How can a nanobody hold on to a surface that mixes greasy side chains with charged ones? The site on this target, an MmcQ/YjbR family DNA-binding protein from Steroidobacter, is largely helical, with leucines and an isoleucine among polar neighbours. Burying nonpolar surface is favorable, but stripping water from a charge is costly unless a partner replaces it.

Target: MSRKPSADKVRTRVAAIVERLPEAKAVRSGEHLSLEVRQRRFGWFLADHHGDGRLALSCKAPPLLVGQLQQLVPEQFHLPKYVASKGWIGLWLDVPKVDWDQVEICLVEAYRMAAPKTLAAQLSG

Starting nanobody: EVQLVESGGGLVQAGESLRLSCAASGSISDANYLGWYRQPPGKQREGVAAIVFGDLKLYAESVKGRFAISKANAKNTVYLQMNSLRPEDTAVYYCKVLLELDSYWGQGTQVTVSS

The two are predicted to dock like this:
Amino acid sequence: MSRKPSADKVRTRVAAIVERLPEAKAVRSGEHLSLEVRQRRFGWFLADHHGDGRLALSCKAPPLLVGQLQQLVPEQFHLPKYVASKGWIGLWLDVPKVDWDQVEICLVEAYRMAAPKTLAAQLSG
Amino acid sequence: EVQLVESGGGLVQAGESLRLSCAASGSISDANYLGWYRQPPGKQREGVAAIVFGDLKLYAESVKGRFAISKANAKNTVYLQMNSLRPEDTAVYYCKVLLELDSYWGQGTQVTVSS
Repeated sequence: MSRKPSADKVRTRVAAIVERLPEAKAVRSGEHLSLEVRQRRFGWFLADHHGDGRLALSCKAPPLLVGQLQQLVPEQFHLPKYVASKGWIGLWLDVPKVDWDQVEICLVEAYRMAAPKTLAAQLSG
Repeated sequence: EVQLVESGGGLVQAGESLRLSCAASGSISDANYLGWYRQPPGKQREGVAAIVFGDLKLYAESVKGRFAISKANAKNTVYLQMNSLRPEDTAVYYCKVLLELDSYWGQGTQVTVSS
């Protein structure tokens, strides 16, 4: 099938990644997911955000890195409206070949930026 | 505060390989971004390859499968292995490092690929 992936399947996959992180949760908000640790949001899964017909992850990233990622790999990364300058990067999840290892790494790093250091330390194992 | 020095550029034939090095005067182990840009003659500078978040390697589509980025934290050095070089890879290659609040650039090293 050459169509976009199902929003339900992609949402479930994002939630599964997030819920393995210490004390992180993926909270359903309409068709979206709010990705949180200890009352701090570190990401969103977005479905048809503002009518765009897209599936995307938006997550925290170092502010100086955001433009560099989009410039280097524009087919995967985009600048979310209003928040890119505040250190948020968008990843398209509806492209033909999503690199889910990259998605997981981006989610883990966003989590590290929001989580208390003691929780984040559990990830290095 | 961190100085970056590129080396390894030169003149090569199409199909050959080069390895660029970028030596940093201080630690790069905490860098959010370690990467390479290039500026072809008469064109804007463009990203080539990067290591982000310490271990995620990303490549521009034009070099994917031909170039490989790596680092040696103990030597404070970032490398770019360039295989199967083409004339369109001709450019000045720059190293860039993003630390928490600052970015640093090297002076550049010329790579020229003749047909």

Every structure and outcome here is a model's prediction, and no binding was measured. Numbering runs sequentially along each chain, not by an antibody scheme. Each trial mutates the nanobody's parent sequence, the best design so far.

What does N32L+Y33R+L101D+S103A do? In CDR1, N32 rests on the target's P62, and Y33 on its L65 and Q68. In CDR3, L101 grazes target L64 and S103 has no steady partner.

Result: Predicted binding is weaker. L32 and R33 keep those contacts, and R33 adds a hydrogen bond to Q68. A charge beside L65 may be costly, but any of the mutations could be responsible.

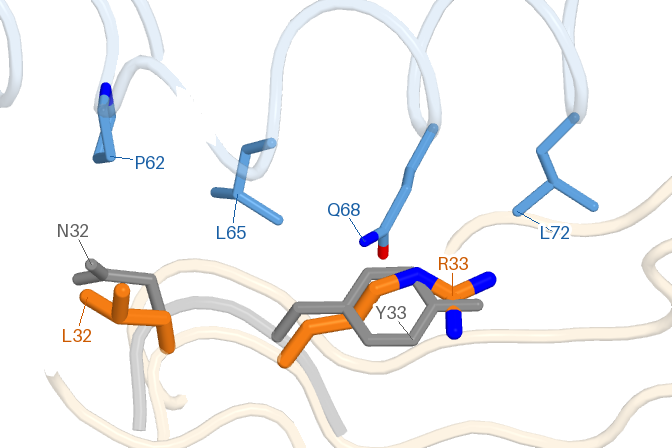
Y33R and N32L near target P62, L65 and Q68, with old side chains gray, new ones orange and target residues blue. These views use one predicted model apiece and draw its polar contacts as dashes; the text goes by what most predictions agree on, which may be fewer bonds.

What about F53L+L98G? F53 in CDR2 lies against target P62, L65, I105 and E109, while L98 in CDR3 covers L64 and L65.

Result: Predicted affinity falls sharply, and the model cannot place the nanobody reliably. Shrinking both side chains probably removes too much nonpolar packing.

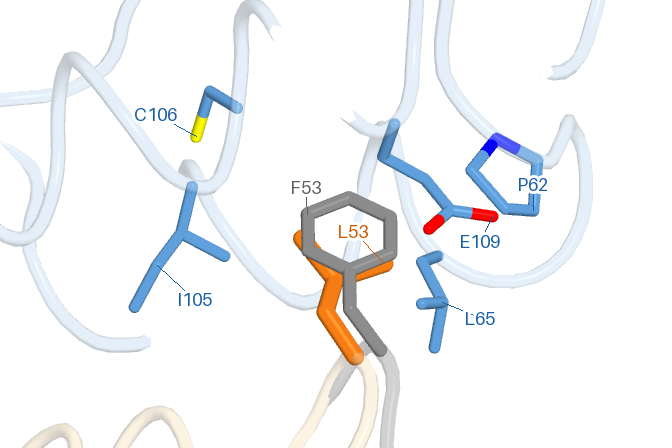
F53L beside target P62, L65, I105 and E109.

How does N32I+G54R fare? N32 touches target P62, and G54 in CDR2 makes no lasting contact.

Result: It comes out ahead in the prediction and becomes the parent sequence. I32 stays on P62, while R54 forms a salt bridge with target E109, despite approaching the positive R112. Either the charge pair or a greasier cover for the proline could explain the gain.

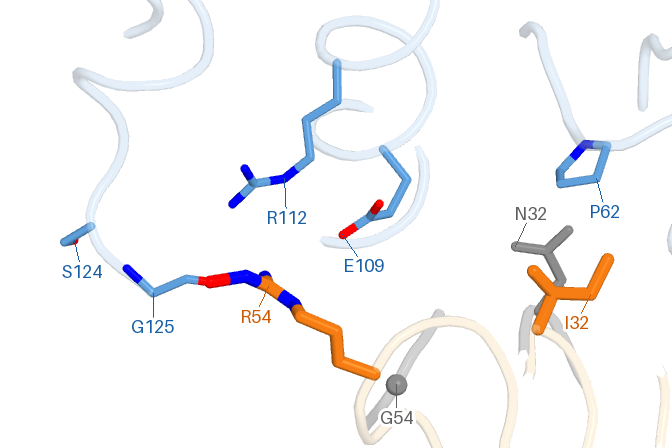
N32I and G54R with target P62, E109 and R112.

What follows from I32L+K57R+Y59W+K96E? I32 sits on target P62, K57 brushes Q102, Y59 skims L72 and V73, and K96 hydrogen-bonds to Q68.

Result: The predicted loss is large. R57 drifts from Q102, but the other contacts persist, even the hydrogen bond from position 96, so they do not explain the drop.

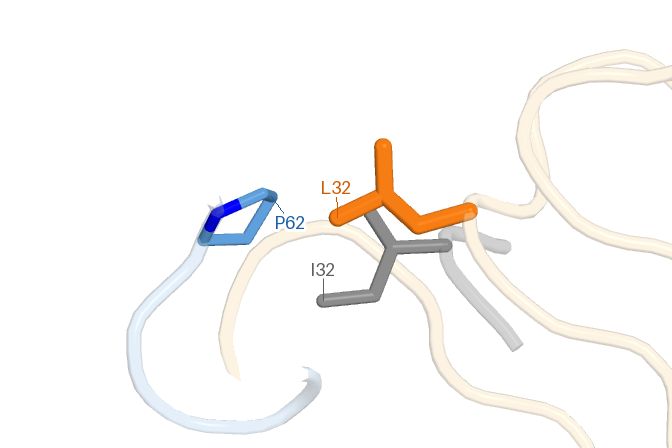
I32L next to target P62.

What happens with F53Y+D55R? F53 meets target P62, L65, I105 and E109, and its CDR2 neighbour D55 has no stable contact.

Result: Predicted affinity rises, and both mutations are carried forward. Y53 keeps the ring's contacts and adds target C106. R55 lies along I105 and pairs with E109, though near R112. Replacing an acid with a base near E109 plausibly helps, but the tyrosine may contribute too.

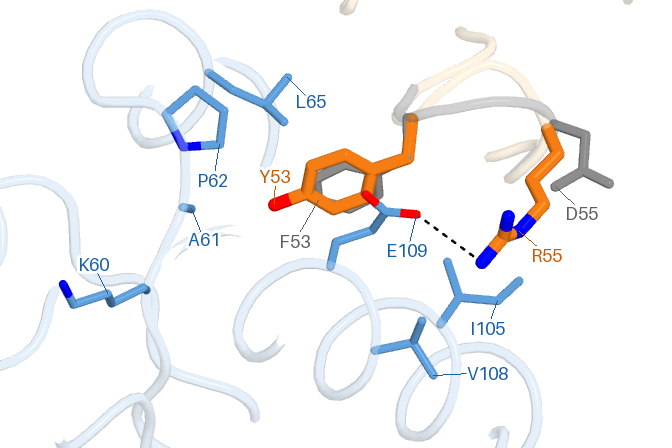
F53Y and D55R with target P62, L65, I105 and E109.

Where does V52I+Y53F+L58W+E100D lead? V52 contacts target L65 and L69, Y53 spans P62, L65, I105, C106 and E109, L58 meets F77, and E100 grazes L64.

Result: Predicted binding is much weaker, with no dependable pose. Phenylalanine served at 53 earlier, so crowding by I52 or W58 is a reasonable suspicion.

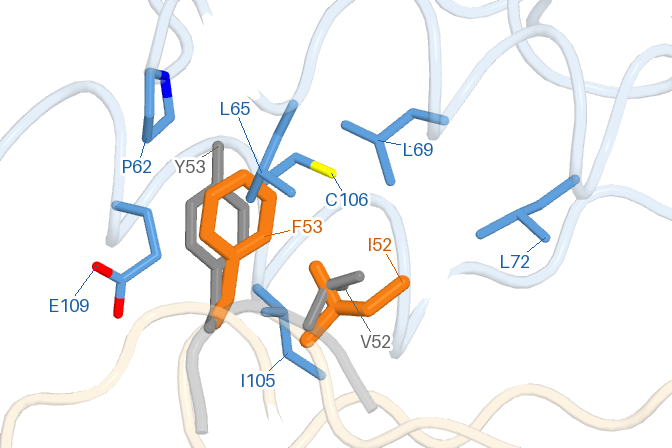
Y53F and V52I among target L65, L69 and I105.

What is the effect of Y33I+Y53K? Both tyrosines touch target L65, with Y33 also reaching Q68 and Y53 extending to I105 and E109.

Result: The design falls far behind in the prediction, and its placement is uncertain. Losing both rings may leave L65 poorly covered.

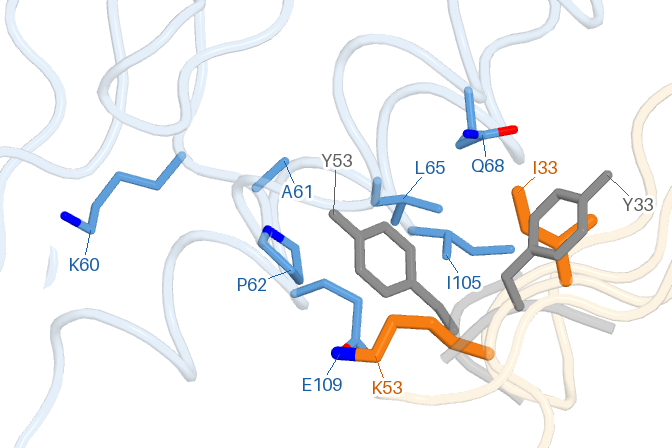
Y53K and Y33I around target L65, Q68 and I105.

And Y53N+L101R? Y53 lies across target P62, L65, I105, C106 and E109, whereas L101 only skims L64.

Result: Predicted affinity is far lower. N53 retains only E109, R55 loses its salt bridge, and R101 still just skims L64. Asparagine seems too small and polar to replace the ring.

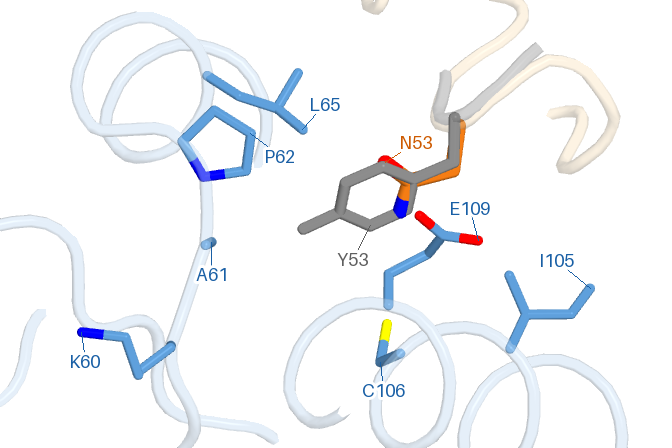
Y53N facing target P62, L65, I105 and E109.

What does A50V+Y53K bring? A50 in CDR2 lightly touches target L72, and Y53 occupies its patch around L65 and I105.

Result: There is a steep predicted loss, and no convincing complex emerges. Lysine probably suits that nonpolar patch badly, though V50 may add harm.

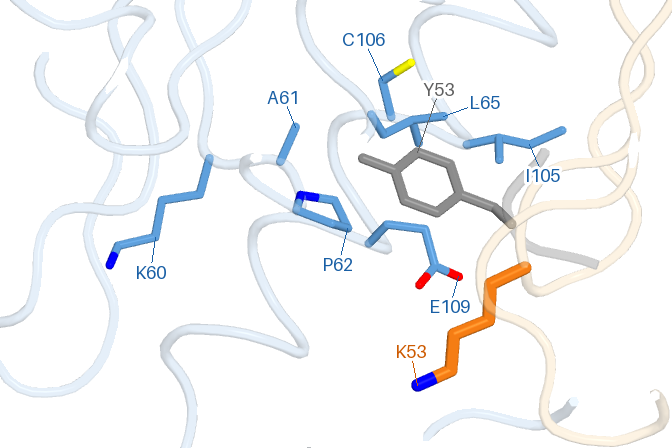
Y53K near target L65, I105 and E109.

How about I32F+Y53K+R55W+L56S? I32 touches target P62, Y53 covers the same patch, R55 meets I105 and E109, and L56 lies on Q102 and I105.

Result: Predicted affinity drops a long way. K53 has no steady contact, F32 shifts to target L65, and W55 settles against L69, F77, Q102, I105 and C106. S56 hydrogen-bonds to Q102, while binder L58 gains target L72 and binder V52 loses L69. The interface appears to rearrange without making up for the lost ring and R55 salt bridge.

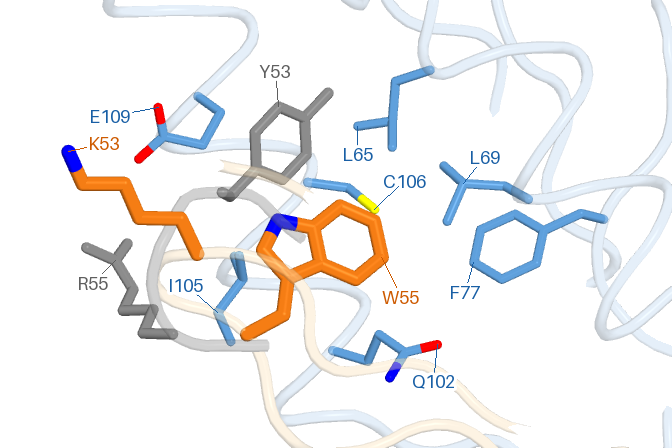
R55W and Y53K with target L69, F77, I105 and E109.

What comes of R55K+E100R? R55 leans on target I105 and pairs with E109, and E100 brushes L64.

Result: Predicted binding is about the same, so the parent sequence stays. K55 keeps I105 without the salt bridge, and R100 has no steady partner. That bridge may be dispensable, perhaps because binder R54 remains nearby.

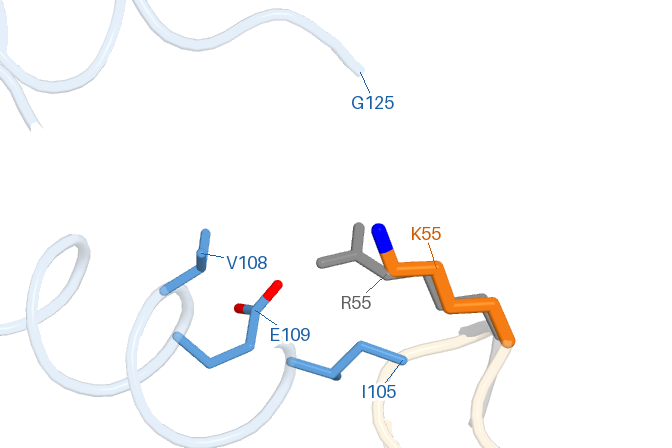
R55K beside target I105 and E109.

How does Y33L+L101N compare? Y33 rests on target L65 and Q68, and L101 is at the edge of L64.

Result: Predicted affinity is essentially unchanged, and neither mutation is kept. Both positions retain their contacts, and binder L98 picks up target L65. Position 33 apparently needs no ring.

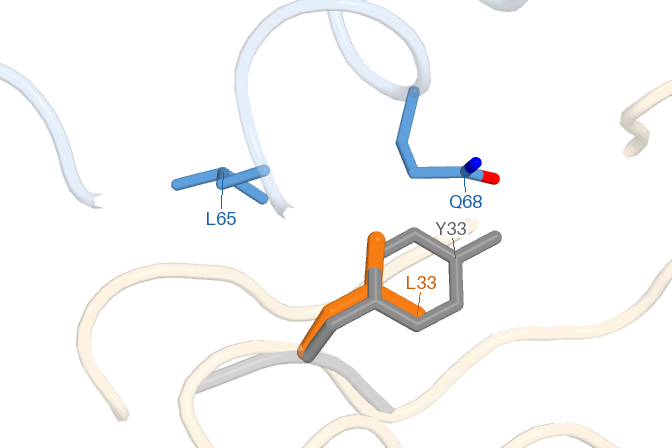
Y33L against target L65 and Q68.

What about Y33G+Y59D? Y33 covers target L65 and Q68, while Y59 only glances off L72 and V73.

Result: Predicted affinity is lower. G33 loses Q68 and hardly reaches L65, although binder L98 gains that leucine. D59 remains peripheral. The missing bulk at 33 is a likely cause, though the new acid may matter.

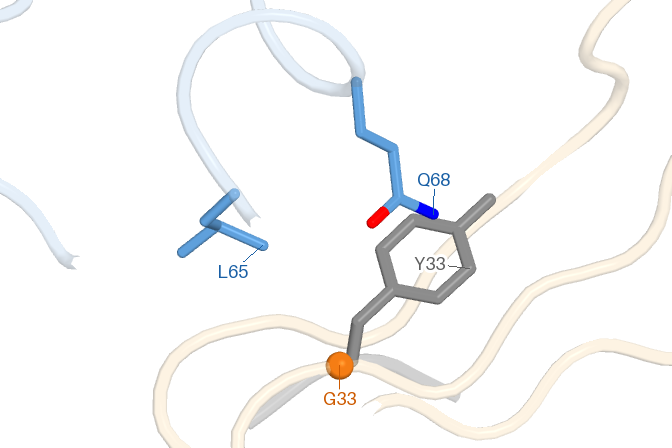
Y33G with target L65 and Q68.

What does Y53K+L101I change? Y53 contacts target P62, L65, I105, C106 and E109, and L101 grazes L64.

Result: Predicted binding is far weaker. K53 touches P62 and forms a salt bridge with E109, but abandons L65, I105 and C106. I101 loses its light contact, and binder L58 gains target L72. A charge pair seems a poor trade for aromatic packing here.

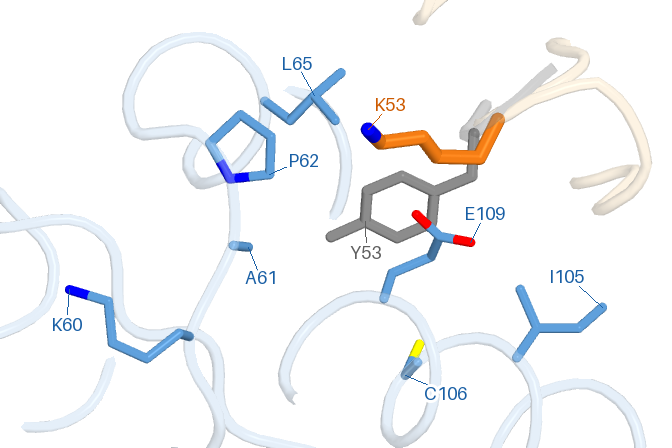
Y53K among target P62, L65, I105 and E109.

How does Y33F+L98I turn out? Y33 meets target L65 and Q68, and L98 sits on L64.

Result: It draws level in the prediction, leaving the parent sequence in place. The contacts hold, suggesting that the hydroxyl at 33 and the exact branching at 98 matter little.

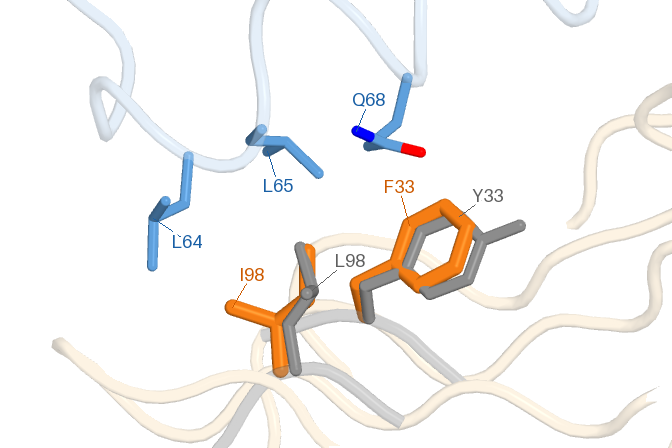
Y33F and L98I near target L64, L65 and Q68.

What happens with I32W+Y33L+K57P+L99R? I32 lies on target P62 and Y33 on L65 and Q68, while K57 and L99 lack steady contacts.

Result: Predicted binding is stronger, and all four mutations are kept. W32 and L33 hold the same partners, P57 has none, and R99 just reaches target L64. Tryptophan may cover P62 more fully, or proline may stiffen CDR2, but neither is tested alone.

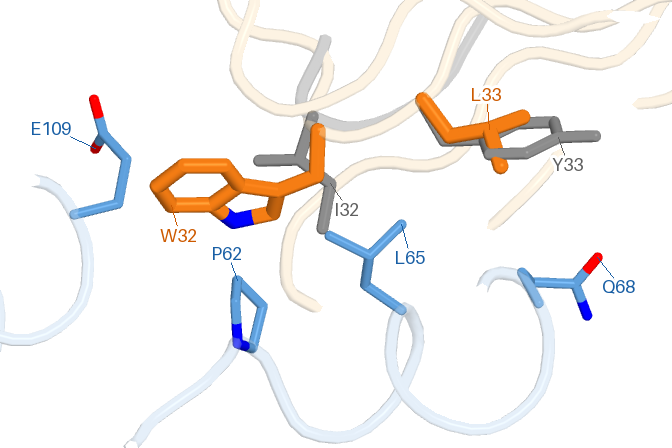
Y33L and I32W with target P62, L65 and Q68.

Which design is best overall? It is this last one, which carries N32W+Y33L+F53Y+G54R+D55R+K57P+L99R relative to the start. Its predicted affinity is far higher, and its interface is modelled with confidence.

Final nanobody: EVQLVESGGGLVQAGESLRLSCAASGSISDAWLLGWYRQPPGKQREGVAAIVYRRLPLYAESVKGRFAISKANAKNTVYLQMNSLRPEDTAVYYCKVLRELDSYWGQGTQVTVSS

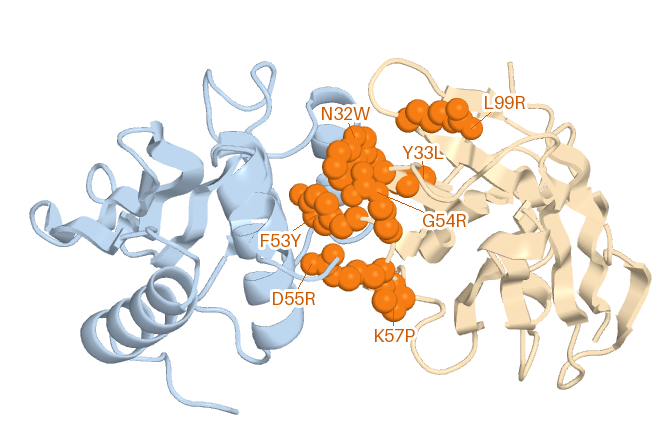
The whole final complex, with the target pale blue, the binder pale orange and side chains that differ from the start as orange spheres.

What does this target want from a binder? The predictions favor an aromatic ring at 53, spanning target P62, L65 and I105. Around it they favor nonpolar packing: V52 on target L65 and L69, L56 on Q102 and I105, L58 on V73 and F77, and leucine or isoleucine at 98 on L64. Position 32 does well with tryptophan or isoleucine over target P62. Position 33 accepts leucine, phenylalanine or tyrosine against target L65 and Q68, and the binder's framework Y37 hydrogen-bonds to that glutamine. Positive side chains at 54 and 55 appear to suit target E109.

The predictions argue most consistently against lysine at 53, and also disfavor asparagine there. More tentatively, since these mutations come with others, they disfavor glycine or arginine at 33, leucine at 32 or 53, glycine at 98, and extra bulk at 52 and 58. Polar contacts seem useful when they add to the nonpolar packing, and poor substitutes for it.